Q: The target is DNA-directed RNA polymerase sigma-70 factor, or a domain of it: MSKDLLENIADDILVYKIVETKNQHLFGILYDRYAHAVYNKCLSFVEEQEEAQDMTHDIFVKLFVKLKTYQSKSKFSTWLYSFTYNFCVNHIQRKIKEERKNYSVTDDLIDNYNDELIDDKEIFELKIEKLTQSLKELDVEDKSILLMKYQDEFSIKEISDTLEIGESATKMRLNRAKNRLLKIYNAL

The starting design is a 68-residue minibinder: MSKRLIGLLMFALVITFFGRGDEEDEKSLAEVSKMLKEAIKEHPEIKTEEEAEALFREVLEKWREERR

Predicted structure:
């Protein structure tokens, strides 16, 4: 099969061939399709380019072993991004655990949000830069669910499958994540 | 449209383009923000989160078609 035909082959067919043959050249084609997107998602969590590159490589190493578990229940891109989000969350949580061995946990968010204190101009004029900074500061679990929902347009069912929780719980966590983002915004 | 729904649309907008990407993401954000503000003015009847999210998706699709 020519290189040009392989480069245009549908994801599901390419993945099937990789799983069947364990062909690293075919896996390289899949890598070329998705490496930039996976890297950008990693940057949403770690901000440092070298660390995001390392995470991207680690994700693809694990992906080569895990491709056989893709069952075509969703688009491959959705499945890959679900896999990526789970990796990123686990990565950050391990870093937090390692830092906690050396420090006490003292950060309790105080809920002092009051709807009566926010006037119409402040709501309509939510500042993009401040909201972006708030998203950077958001806990990894809340950040990931918001990115799944809005950046990658995951359905409630797809998020539920990714997190292995019920759809009602998914809706509750989405709402919690939005409210926590607003709390951070108002504290800046 | 209510304050809460406008806030939801702003969250969706920022989250859609969030990342340590390039200036292209910032330009895309500004373009979609302008289109979203106009769409909000044209749809005062929207009262649910589902309707607001549908409006946002329509704005995104229009923006994506204009870039093709």
């Amino acid at each position: 099969m020519s290189k040009d035909l392989l480069e245009n082959i549908a994801d599901d067919i390419l993945v099937y061939k990789i799983v069947e043959t364990k062909n690293q050249h075919l896996f390289g084609i899949l890598y070329d399709r998705y490496a930039h997107a996976v890297y950008n998602k990693c940057l949403s969590f770690v901000e440092e380019q070298e660390e995001a590159q390392d995470m991207t490589h680690d994700i693809f190493v694990k992906l080569f072993v895990k491709l056989k578990t893709y069952q075509s229940k969703s688009k491959f891109s959705t499945w890959l991004y679900s896999f990526t989000y789970n990796f990123c969350v686990n990565h950050i949580q391990r870093k937090i655990k390692e830092e906690r061995k050396n420090y006490s946990v003292t950060d309790d968010l105080i809920d002092n949000y009051n709807d009566e204190l926010i006037d119409d101009k402040e709501i309509f004029e939510l500042k993009i830069e401040k909201l972006t900074q708030s998203l950077k500061e958001l806990d990894v679990e809340d950040k990931s669910i918001l990115l799944m929902k809005y950046q990658d347009e995951f359905s409630i069912k797809e998020i539920s499958d990714t997190l292995e929780i019920g759809e009602s719980a998914t809706k509750m966590r989405l709402n919690r994540a939005k409210n926590r983002l607003l709390k951070i915004y108002n504290a800046l | 449209m209510s304050k809460r729904l406008i806030g939801l649309l702003m969250f969706a907008l920022v989250i859609t383009f969030f990342g340590r990407g390039d200036e292209e993401d910032e330009k895309s954000l500004a373009e979609v923000s302008k289109m979203l503000k106009e769409a909000i003015k044209e749809h005062p009847e929207i009262k649910t989160e589902e309707e607001a999210e549908a409006l946002f998706r329509e704005v995104l699709e229009k923006w994506r078609e204009e870039r093709r």

How does it sit on the target?

A: Every structure and outcome here is computed, and none is confirmed by experiment. The binder's first helix supplies most of the interface. Its Met10, Phe11 and Val14 cover a nonpolar patch around target Ile128 and Leu131, while its Ala12, Ile15 and Thr16 meet target Tyr150. Binder Phe18, in the following loop, rests against target Leu135 and Leu147. The second helix touches target Ile128, and the third adds salt bridges.

Q: Describe the change in predicted affinity resulting from p.Phe18Glu.

A: Predicted affinity holds steady. Glutamate keeps the ring's contacts with target Leu135 and Leu147 but loses Ser44, Thr132 and Lys136. The binder shifts, and new contacts near its N-terminus may compensate. The starting design remains the parent sequence, the best so far, on which the next candidate is built.

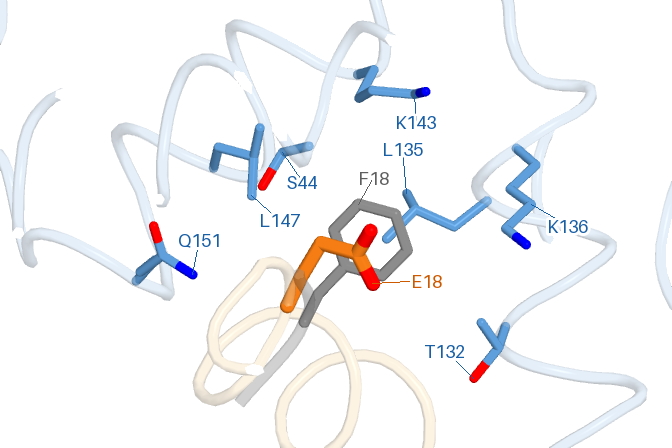
The p.Phe18Glu site, with the old side chain gray, the new one orange, and target residues including Leu135 and Leu147 blue. Here and below, any dashes link polar atoms that lie close in one sampled model; the text goes by what most predictions agree on, which may be fewer bonds.

Q: Is binding lost with p.Ile15Arg?

A: Yes, predicted binding declines. Binder Ile15 nestles among target Leu146, Leu147 and Tyr150, nonpolar surroundings that probably suit a charge poorly. The arginine candidate cannot be placed reliably, so its contacts are unknown.

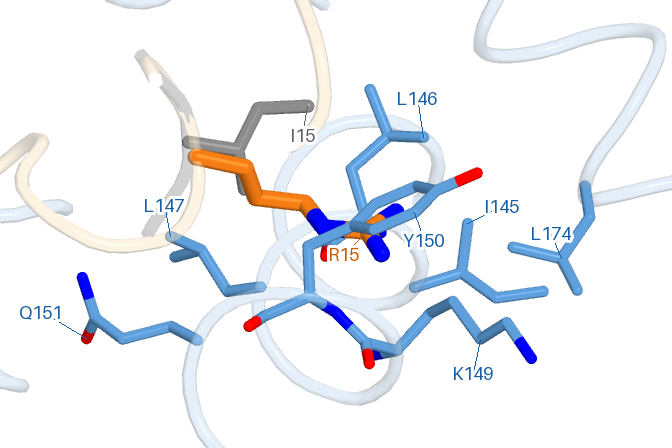
The p.Ile15Arg candidate overlaid on the parent's pose, near target Leu146, Leu147 and Tyr150.

Q: Is this a worse binder after p.Thr16Ile than the parent sequence?

A: No, it is predicted to bind better. This first-helix position gives up a hydrogen bond to the backbone of target Tyr150 but keeps its own backbone bond to target Gln151. The binder resettles, bringing its Ile15 against target Leu135, which may outweigh the loss. The edit is carried forward.

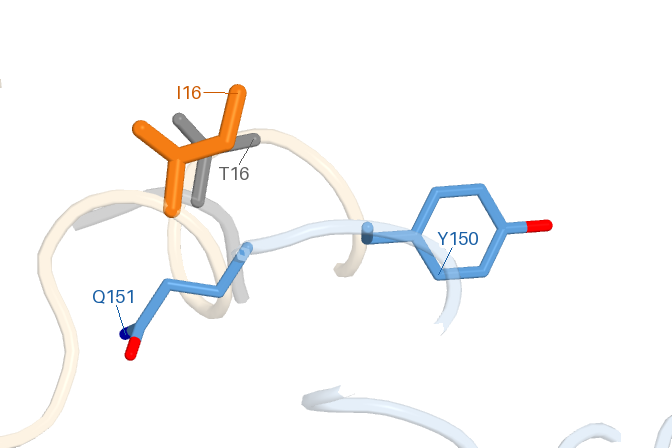
The p.Thr16Ile site beside target Tyr150 and Gln151.

Q: Rate p.Ile6Tyr: helps, hurts, or neutral?

A: It hurts predicted binding. In the current parent, Ile6 of the first helix lies against target Ile123. Tyrosine only grazes that residue, and binder Val14 loses target Thr132, suggesting that the larger ring fits less well.

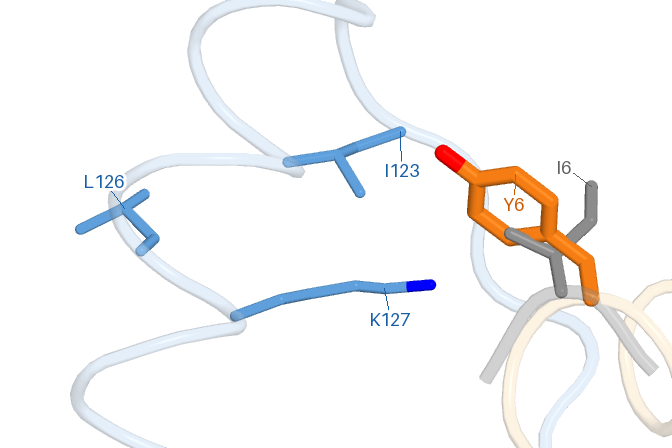
The p.Ile6Tyr site with target Ile123, Leu126 and Lys127.

Q: Determine whether binding rises after p.Ser2Arg.

A: No, predicted binding falls sharply. Binder Ser2 precedes the first helix and has no lasting contact with the target, and the candidate has no dependable pose. The contacts don't explain this drop.

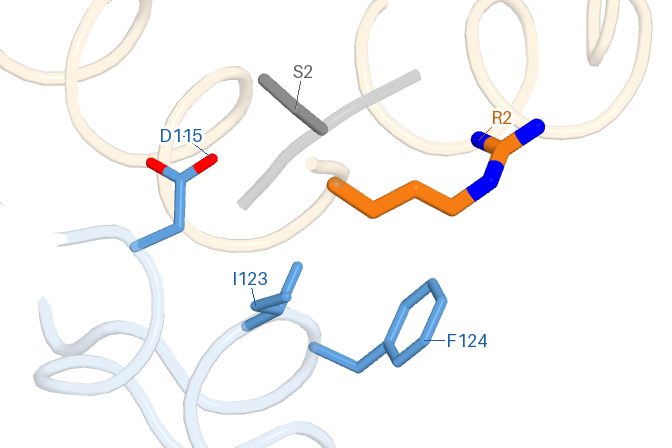
The p.Ser2Arg candidate overlaid on the parent's pose, near target Asp115, Ile123 and Phe124.

Q: How does predicted affinity change with p.Leu8Val?

A: Predicted affinity falls steeply. Leucine reaches from the first helix to target Lys178 and Leu182. Valine loses both and merely brushes target Tyr150, so it is probably too short. It also favors helices less.

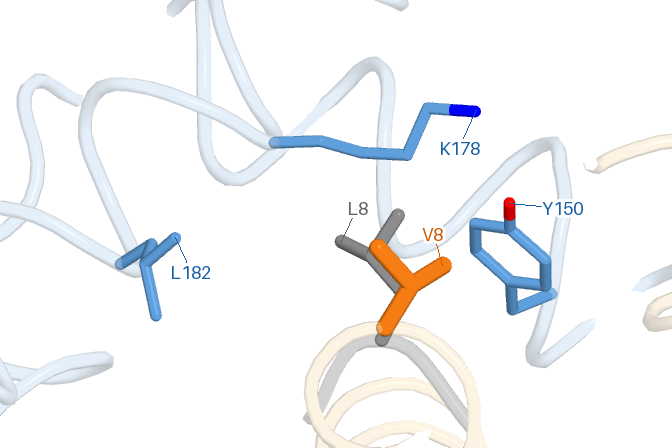
The p.Leu8Val site with target Tyr150, Lys178 and Leu182.

Q: Is binding lost with p.Ala12Leu?

A: No, there is a large predicted gain. Both side chains lean on target Tyr150, but leucine offers more nonpolar surface and likely covers the ring better. Neighboring binder Leu13 also picks up target Ile128. The edit joins the parent sequence.

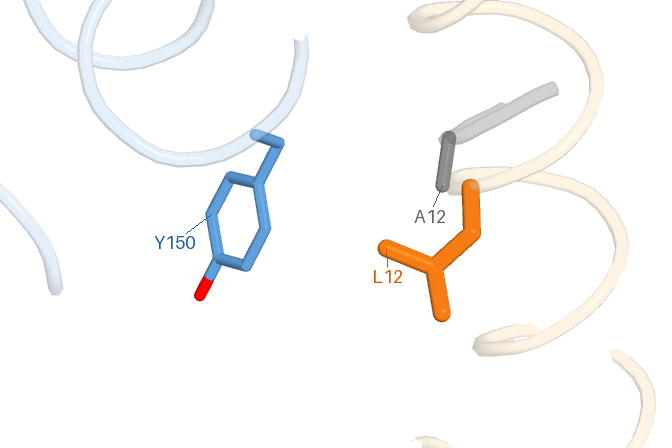
The p.Ala12Leu site beside target Tyr150.

Q: Does p.Leu12Lys leave a worse binder than the parent sequence?

A: Yes, it is predicted to bind far worse. The contact with target Tyr150 disappears, and lysine finds no stable partner. Taken with alanine and leucine, this suggests that the position needs bulk that is also nonpolar.

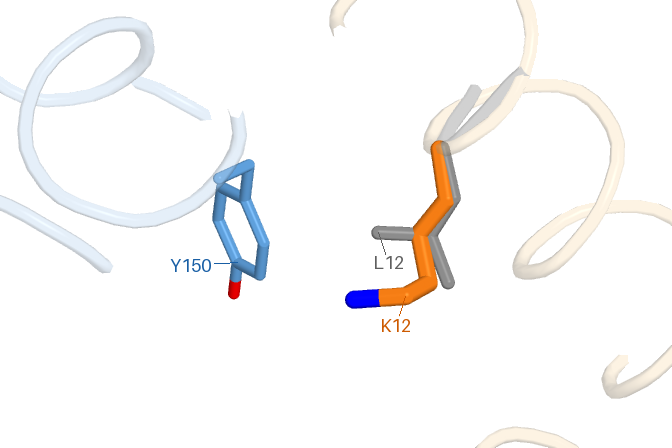
The p.Leu12Lys site beside target Tyr150.

Q: Rate p.Phe18Glu on the current parent sequence: helps, hurts, or neutral?

A: It hurts predicted binding badly. Glutamate forms a salt bridge with target Lys143, and binder Arg57 gains one with target Glu153, but the ring's packing against target Thr132, Leu135 and Lys136 is gone. The same edit is neutral in the starting design, so the pose with binder Leu12 and Ile16 may depend more on that ring.

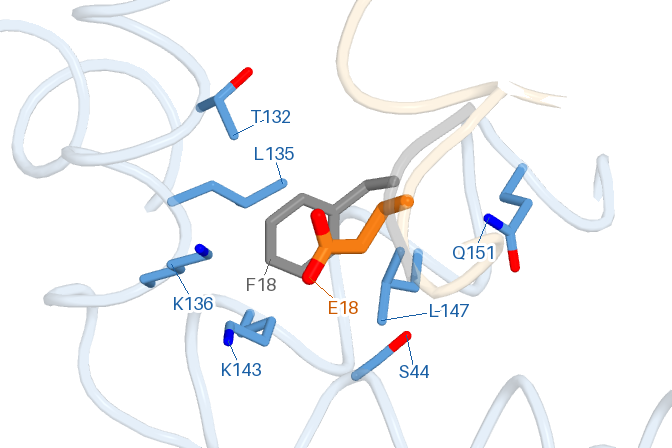
The p.Phe18Glu site with target Ser44, Leu135, Lys143 and Leu147.

Q: Does binding rise after p.Arg20His?

A: No, predicted binding stays flat. In this binder loop, histidine settles against target Asn40, which arginine only skims. The closer contact apparently adds little, and the edit is not kept.

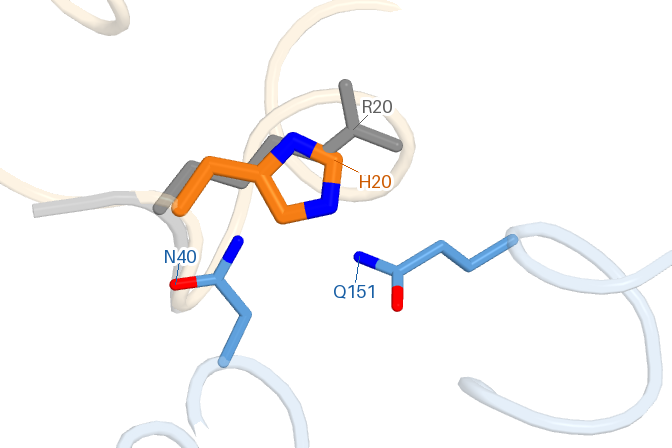
The p.Arg20His site with target Asn40 and Gln151.

Q: Describe the change in predicted affinity from p.Lys3Met, p.Phe11Met and p.Lys37Glu together.

A: Predicted affinity falls. Binder position 3 has no consistent contact either way, and position 37, in the second helix, stays against target Phe124. At position 11, methionine keeps target Leu181 but trades Leu146 and Tyr150 for Lys178 and Leu182. Binder Ile15 also loses target Leu135. Removing the ring is a plausible cause, but no candidate isolates it.

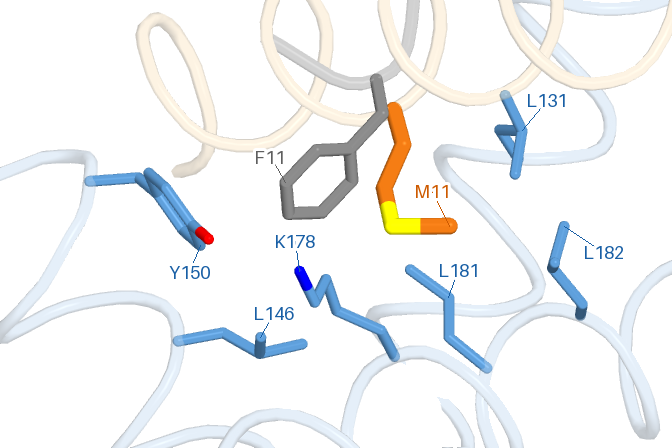
The p.Phe11Met site with target Leu146, Tyr150, Lys178, Leu181 and Leu182.

Q: Is binding lost with p.Asp25Arg, p.Leu29Ile and p.Ser33Ala combined?

A: No, predicted binding improves. All three lie in the binder's second helix. Ile29 rests on target Ile128 and Ala33 on target Phe124, firming up faint contacts, while Arg25 just reaches target Thr132, where aspartate has no partner. The pose shifts, and binder Arg57 engages target Tyr150 and Glu153. Closer nonpolar packing may explain the gain, though no single edit can take the credit. All three are carried forward.

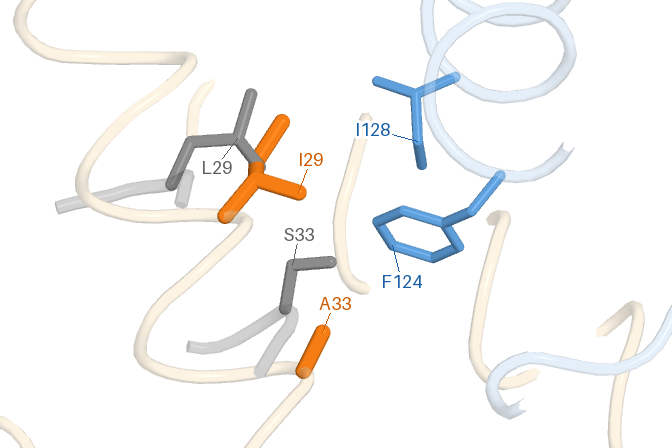
The p.Leu29Ile and p.Ser33Ala sites with target Phe124 and Ile128.

Q: Is the binder worse after p.Phe11Trp than the parent sequence?

A: Yes, it is expected to bind much worse. Tryptophan retains target Leu146, Tyr150 and Leu181 and adds Leu135, so the contacts alone don't explain it. The larger ring may crowd a space that phenylalanine already fills.

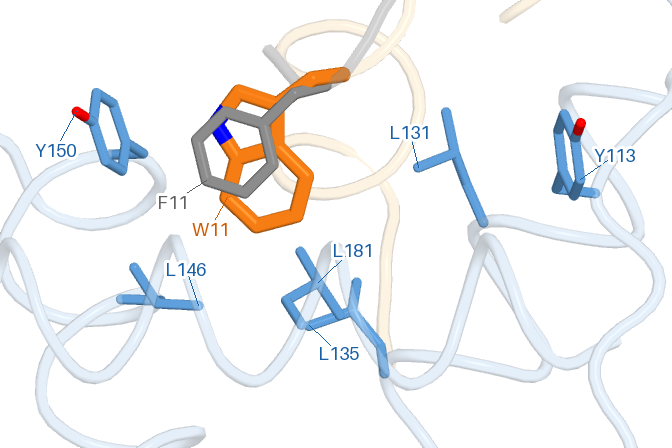
The p.Phe11Trp site with target Leu135, Leu146, Tyr150 and Leu181.

Q: Rate p.Lys37Val: helps, hurts, or neutral?

A: Neutral, by prediction. In this parent, binder Lys37 has no persistent contact, and valine only grazes target Leu117. The position seems peripheral, and lysine stays.

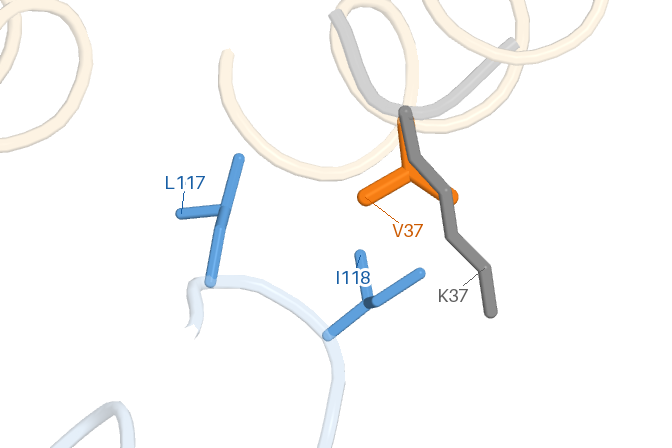
The p.Lys37Val site with target Leu117 and Ile118.

Q: Determine whether binding rises after p.Met10Ile.

A: No, computed binding stays level. Isoleucine keeps methionine's contacts with target Phe124, Lys127 and Ile128 and adds Leu131, while binder Phe18 loses target Thr132. Either nonpolar side chain seems to serve, and the parent sequence is unchanged.

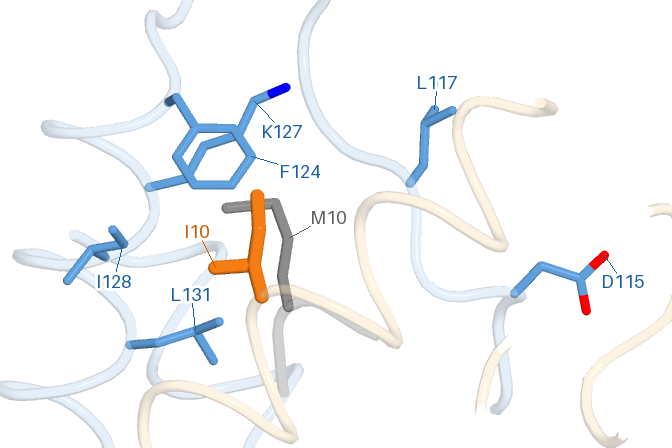
The p.Met10Ile site with target Phe124, Lys127, Ile128 and Leu131.

Q: What happens to predicted affinity with p.Leu9Asp?

A: Predicted affinity falls sharply. Binder Leu9 has no regular partner on the target, and the candidate's placement is uncertain, so contacts offer no explanation. Aspartate is a poor helix former and may destabilize the first helix or its packing within the binder.

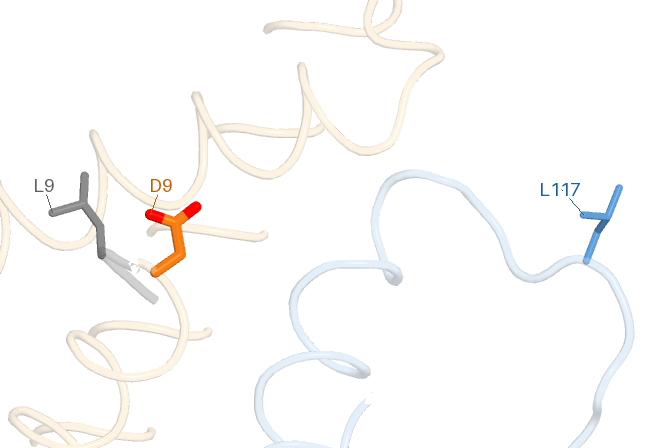
The p.Leu9Asp candidate overlaid on the parent's pose, near target Leu117.

Q: Which candidate ranks best overall?

A: The one carrying p.Ala12Leu, p.Thr16Ile, p.Asp25Arg, p.Leu29Ile and p.Ser33Ala. It is predicted to bind far better than the start, with a confidently modelled interface.

Its sequence is: MSKRLIGLLMFLLVIIFFGRGDEEREKSIAEVAKMLKEAIKEHPEIKTEEEAEALFREVLEKWREERR

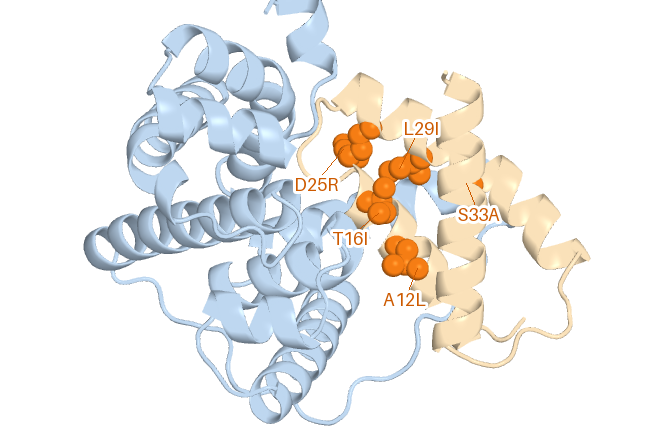
The whole final complex, with the target pale blue, the binder pale orange, and side chains that differ from the start as orange spheres.

Q: What does this target want from a binder?

A: The predictions favor a nonpolar first helix with closely fitted side chains. That means phenylalanine at binder position 11, leucine at 12 and isoleucine at 15 around target Tyr150, with methionine or isoleucine at 10 and valine at 14 against target Ile128. They also favor binder Ile16 and, in this setting, the Phe18 ring against target Leu135 and Leu147. The backbones of binder residues 15, 16 and 18 hydrogen-bond to target Gln151. In the second helix, Arg25, Ile29 and Ala33 are favored as a set, the latter two covering target Ile128 and Phe124.

The predictions disfavor charges at binder positions 12 and 15, and at 18 once Leu12 and Ile16 are present. They also disfavor tyrosine at 6, valine at 8 and tryptophan at 11, as well as arginine at 2 and aspartate at 9, even though those two positions lack steady contact with the target.